Client: What is the target, and what do we start from?

Consultant: It is a Pseudomonadota protein annotated as a diguanylate cyclase, possibly just one domain.

Target sequence: MNRTEQFRLLAKYNEWMNLKLYEAAASLPAEARQAERGAFFGSLHGTLQHIVAADTIWLRRFGSHARFADVLADCTALPQPPSLQGEEMEFEAMRARRVFLDRQILQWTDALGEDDLDQTLQYRSMNGSPGSRPMDGLLLHFFNHQTHHRGQATTLLSQAGADVGATDLLILVADI

Starting nanobody, numbered sequentially along the chain: EVQLVESGGGLVQAGGSLRLSCVASGISVSNAWLAWYRQPPGNERDWVATIFRSFKDYADSVKGRFTVSRDNAKNTLYLQMNSLEPEDTATYYCWDLINRIWGQGTLVTVSS

Backbone model:
Amino acid sequence: MNRTEQFRLLAKYNEWMNLKLYEAAASLPAEARQAERGAFFGSLHGTLQHIVAADTIWLRRFGSHARFADVLADCTALPQPPSLQGEEMEFEAMRARRVFLDRQILQWTDALGEDDLDQTLQYRSMNGSPGSRPMDGLLLHFFNHQTHHRGQATTLLSQAGADVGATDLLILVADI
Amino acid sequence: EVQLVESGGGLVQAGGSLRLSCVASGISVSNAWLAWYRQPPGNERDWVATIFRSFKDYADSVKGRFTVSRDNAKNTLYLQMNSLEPEDTATYYCWDLINRIWGQGTLVTVSS
């Protein structure tokens, strides 16, 4: 499995997990999703909102590269999130945004070539500081960040009595 | 200033069809993140459909019956509602996610 195939697998895993997380979250009352639970981003809702914000920030950065400007044009058309907590979103609006982002990520990784992964991305951090990093490392960060915070979300869902089901990436790896 | 004005609500028999319009000013519907919500009598607002550029998504309860669309020249968002059921009775609102602006709403009543 080469690098592009690995990132396509991670994009599929990302969509698969997000559909399950949001279905489980939708089974809870709004008050339970919004309850302060001492998580890093406070609540289940805050955790999901952060993932959406971070993904939006990164997809806009990736879309600023000439190689990805066309395939990510709809992501760069989104407004920049105002903070790492993200813009406040009603749950179903956030769910619709998550579906949109996941379809964009799938389209993007389907268009991804090995030469693209050897590129350097120039970008600016939220505070304006310049960044310059290898593309493949940034895609690793992008998917790893989502999985990290989904781990927080699955804990919060379990504590609230919602069942997410299977979470193993292995399920999507072909049995040979 | 962003404004959204819904129209096209009314009384319709079950199984019928209705098209709602949401005329926007102060934004371009071609690049806006827009949604339809509905508020059944005595209930909270429920999400119905979303449109952003080529992206469309629908609540499970309306999939296959409702279609969201826009006319960029008229700066108007549409909701085509087919196979209407009494449970679709609600005030329908359009929503601009980016500017967080609601329209005034249009009432749809579906009689059995």

Client: Where is the site?

Consultant: It spans helical target residues, including D74, A77, A96, R97, V99 and F100, and loops around L78 and E90. The binder's W33, F52 and F55 meet the hydrophobic part, while its R53 pairs with target D74. Every structure and outcome here comes from computation, not an assay.

Client: Would you expect a design with S30E, A32Y and D57F to bind less well than the start?

Consultant: Yes, much weaker binding is predicted. Binder S30 and A32 have no steady contacts, and D57 only grazes target V99 and R103. The variant cannot be placed reliably, so no single mutation can be blamed.

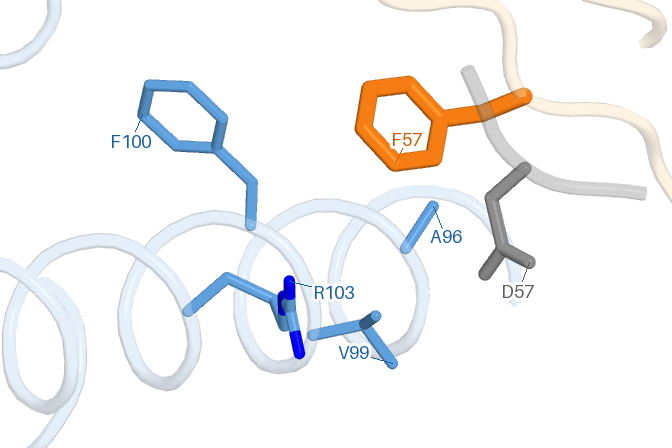
D57F near target A96, V99, F100 and R103, with the old side chain gray, the new orange and target residues blue. These views use one predicted model apiece and draw its polar contacts as dashes; the text goes by what most predictions agree on, which may be fewer bonds.

Client: What does I98N do to complex formation?

Consultant: It is predicted to favour it strongly, making this the current lead. Both side chains rest on target P79 from CDR3, so the contacts don't explain the gain. A polar amide may suit this loop edge better than a hydrocarbon.

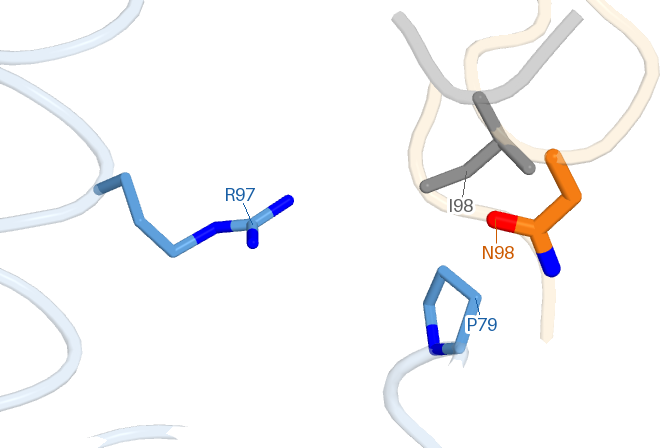
I98N beside target P79 and R97.

Client: How would you describe the impact of F52I, F55Y and L97Y on binding?

Consultant: Very negative, by prediction, with no dependable pose. In the current lead, F52 lies against target D74, A77, L78 and F100, F55 against A96, V99, F100 and R103, and L97 against E87. Losing the ring at 52 could be costly, but the mutations aren't separated.

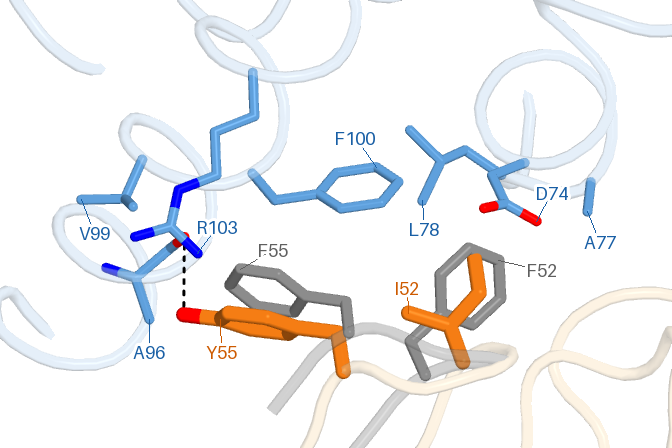
F55Y and F52I among target D74, L78, V99 and F100.

Client: True or false: with W33L and F52D, the design is no longer predicted to bind as well as the current lead.

Consultant: True, it is predicted to bind far less well, and its placement is uncertain. W33 in CDR1 covers target L78, R97 and F100, sharing two partners with F52. Leucine offers less surface, and aspartate would bring negative charge near target D74. Either could hurt.

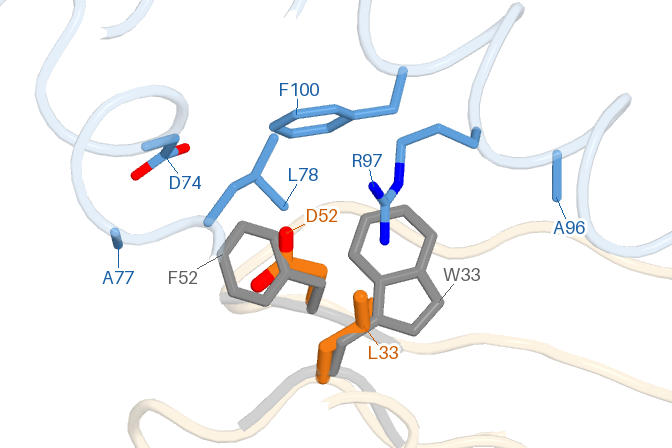
F52D and W33L, overlaid on the earlier pose, near target D74, L78, R97 and F100.

Client: Is weaker binding predicted with D57F and L97D?

Consultant: No, better binding is predicted, and both join I98N in the current lead. Binder position 57 expands from touching target A96 to covering V99 and F100 too, while binder F55 trades A96 and V99 for D74. Binder D97 forms a salt bridge with target R97, although it sits near the like-charged E87, which leucine touched. Either mutation might supply the gain.

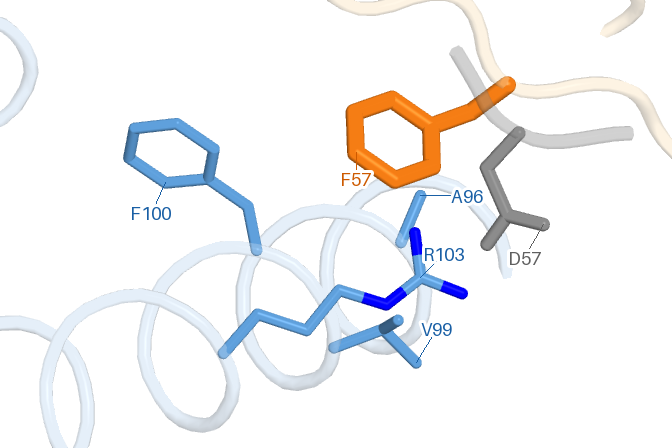
D57F against target A96, V99 and F100.

Client: Predict how F52L and R53E affect complex formation.

Consultant: It is predicted to be heavily disfavoured, with no convincing pose. In CDR2, R53 makes a salt bridge with target D74, touches A77 and hydrogen-bonds to the A73 backbone. Glutamate would turn attraction into repulsion, while leucine removes the neighbouring ring.

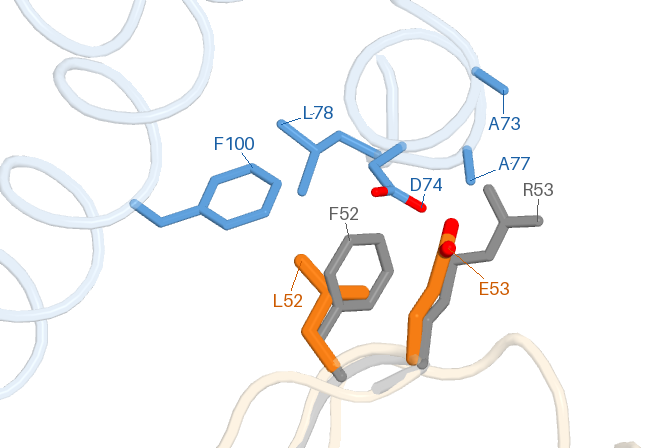
F52L and R53E, overlaid on the earlier pose, near target A73, D74, A77 and L78.

Client: What impact do F57Y and D97G have on binding?

Consultant: Negligible, the prediction says, so the current lead stays. Tyrosine keeps target A96 and F100 but loses V99. Glycine only brushes target P79 and E87, shedding both the salt bridge and the nearby like charge, which may offset each other. Binder R100 also reaches target P82.

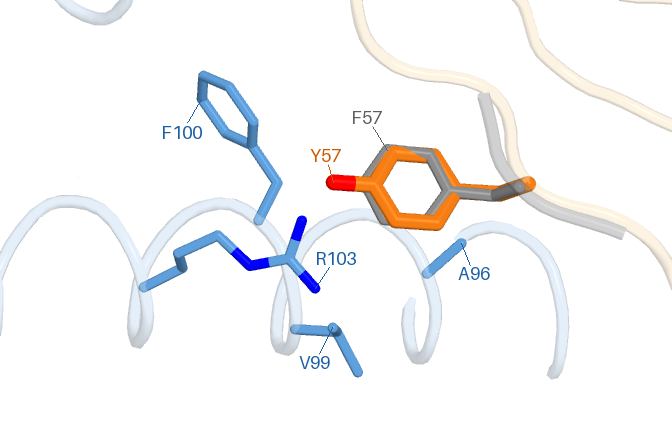
F57Y near target A96, V99 and F100.

Client: True or false: with R53G, the design is predicted to bind less well.

Consultant: True, predicted binding falls sharply, and no reliable pose remains. Glycine cannot reproduce arginine's contacts with target A73, D74 and A77, though added backbone flexibility may also matter. This lone mutation shows how much the model depends on R53.

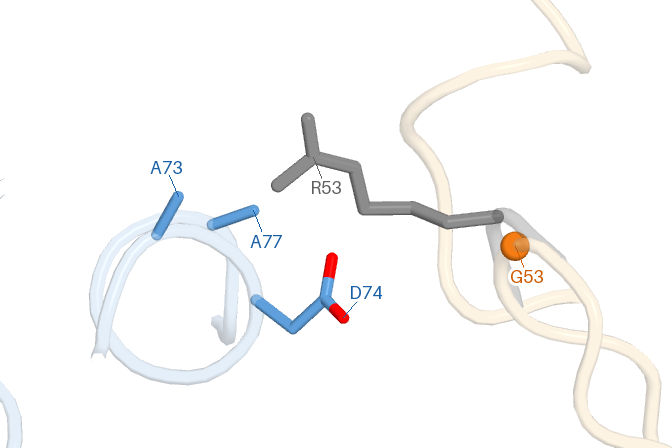
R53G beside target A73, D74 and A77.

Client: Would you expect F55Y, F57L and N98R to weaken binding?

Consultant: Yes, far weaker binding is expected. Y55 keeps its packing and adds hydrogen bonds to target D74 and Q104, and R98 stays on P79 and adds one to the A77 backbone. L57, however, keeps only A96, losing V99 and F100. The culprit is unclear, but extra hydrogen bonds evidently guarantee nothing.

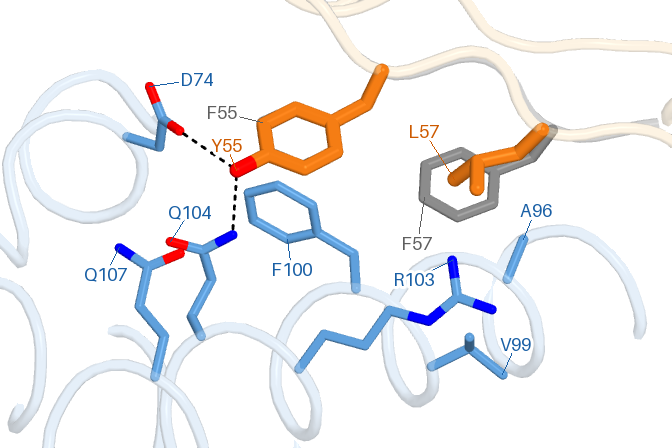
F55Y and F57L near target D74, A96, F100 and Q104.

Client: What is the forecast for complex formation with A32Y and D97E?

Consultant: It is predicted to be about unchanged, and neither is kept. Binder position 32 makes no steady contact either way. E97 preserves the bridge to target R97, touches P79 and escapes E87. Elsewhere, small gains come with binder F57 losing V99 and binder D60 nearing the like-charged target E92.

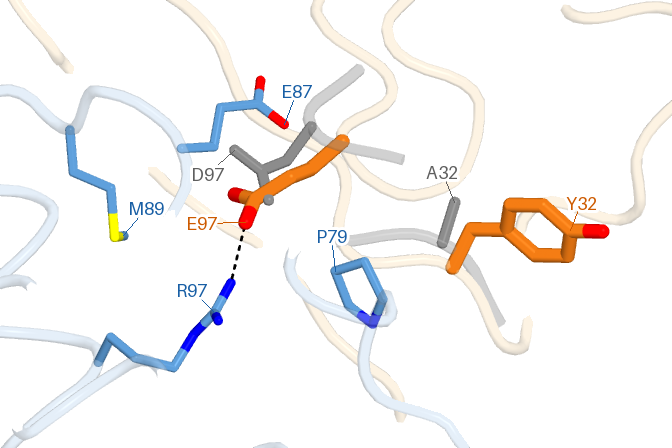
D97E and A32Y, shown with target P79, E87 and R97.

Client: How would you describe the impact of F57V on binding?

Consultant: Negative, according to the prediction. Valine reaches only target A96, giving up V99 and F100, while binder F55 shifts from D74 toward V99 and R103. Valine may be a poor substitute for the flat ring here.

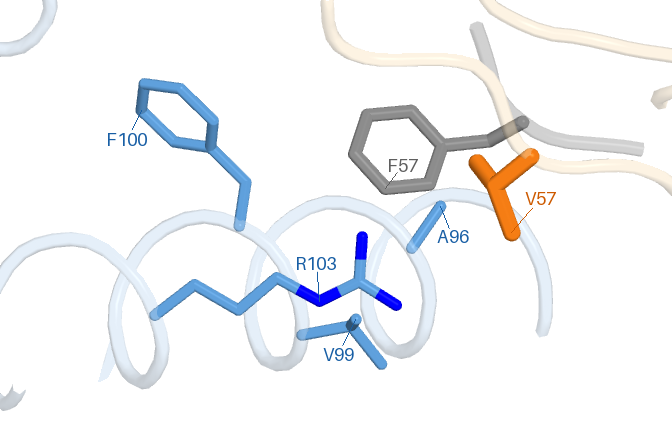
F57V near target A96, V99 and F100.

Client: True or false: with W33I and F55V, the design is expected to bind less well.

Consultant: True, and by a wide predicted margin, with no trustworthy pose. W33 and F55 both contact target F100 in the current lead. Smaller, branched side chains probably cannot maintain that aromatic cluster, though their separate costs are unknown.

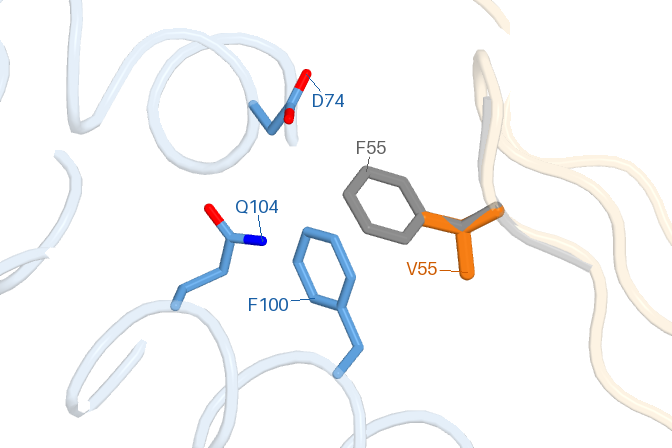
F55V, overlaid on the earlier pose, near target D74, F100 and Q104.

Client: Is weaker binding predicted for D97E alone?

Consultant: No, comparable binding is predicted, so the current lead stands. Glutamate again keeps the bridge to target R97, adds P79 and avoids E87, while binder F57 loses V99. Either acid length seems acceptable, and the earlier pairing suggests A32Y made little difference.

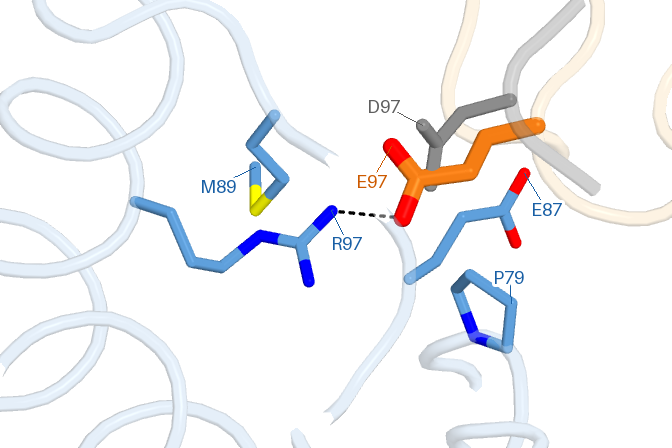
D97E among target P79, E87 and R97.

Client: Predict the effect of F57W on complex formation.

Consultant: It is predicted to be strongly disfavoured. Tryptophan retains target A96 and F100 but loses V99, and binder R100 stops packing against target E87. Tyrosine lost V99 in a design that held level, so that loss seems insufficient. The larger ring may disturb the overall fit.

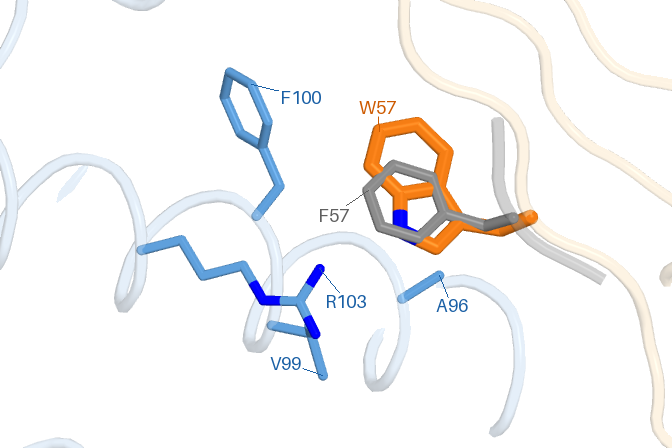
F57W near target A96, V99 and F100.

Client: What impact do S28T, A32Y and F57G have on binding?

Consultant: Positive, by prediction, and all three enter the current lead. Binder positions 28 and 32 still have no steady contacts, and G57 gives up those of phenylalanine. Binder F55 leaves target D74 and takes over A96 and V99, while R53 loses A77. Glycine may let CDR2 settle differently in a way valine cannot, but the CDR1 mutations could contribute.

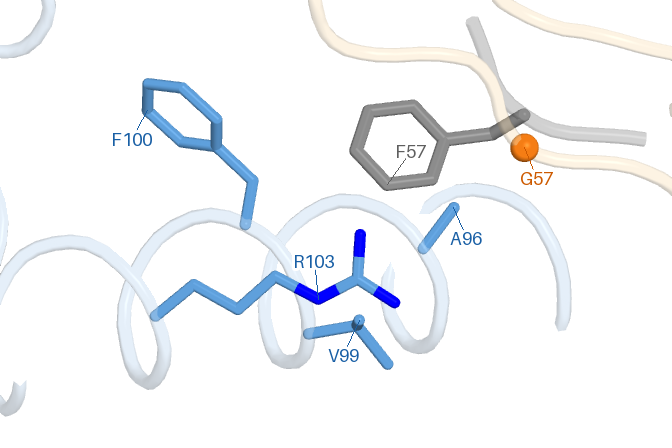
F57G near target A96, V99 and F100.

Client: True or false: with N31G, F55W and N98D, the design is predicted to bind less well than the current lead.

Consultant: True, weaker binding is predicted. G31 loses a faint contact with target A77, which binder R53 regains. W55 holds A96 and F100 but loses V99, and D98 stays on P79 while adding charge beside the binder's own D97. Any of the three could be responsible.

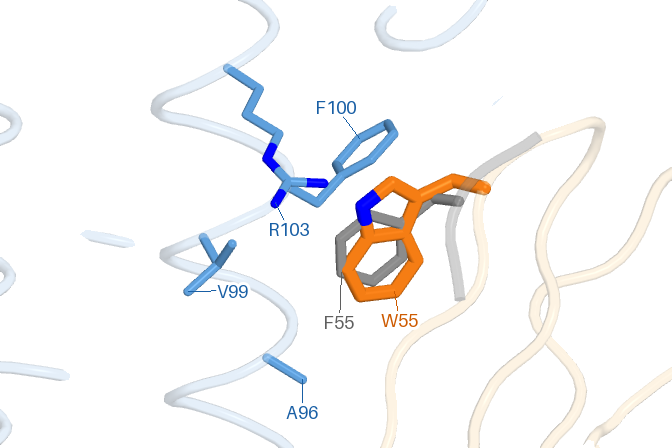
F55W near target A96, V99 and F100.

Client: Which design is best overall?

Consultant: The one carrying S28T, A32Y, D57G, L97D and I98N relative to the start. Its predicted binding is far better, with a confidently modelled interface.

Final sequence: EVQLVESGGGLVQAGGSLRLSCVASGITVSNYWLAWYRQPPGNERDWVATIFRSFKGYADSVKGRFTVSRDNAKNTLYLQMNSLEPEDTATYYCWDDNNRIWGQGTLVTVSS

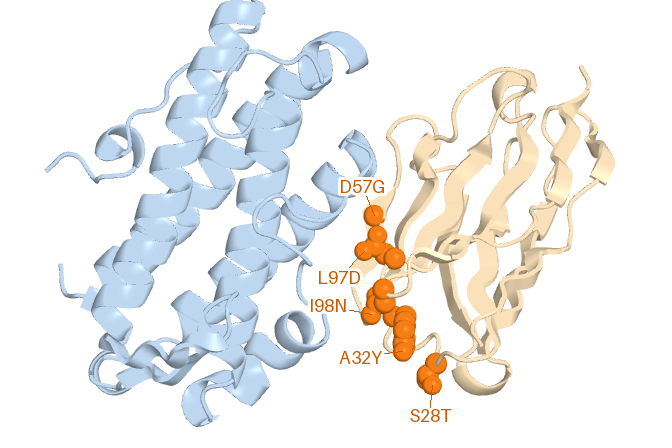
The final complex, with the target pale blue, the binder pale orange and side chains differing from the start as orange spheres.

Client: So what does this target want from a binder?

Consultant: The predictions favour aromatic binder residues W33, F52 and F55 around target F100, also covering L78, A96 and V99, with framework W47 against E92, A93 and A96. Every design replacing any of the first three fares worse, though always with other mutations present.

Around that core, they favour complementary charges: above all binder R53 with target D74, and also binder R100 with target E87. Binder position 97 accepts either acid opposite target R97, although that bridge appears dispensable. At binder position 98, asparagine is strongly preferred to isoleucine.

Binder position 57 need not touch the target: glycine and phenylalanine both appear in improved designs. The predictions argue against valine or tryptophan there, against removing R53, and against shrinking the aromatic core.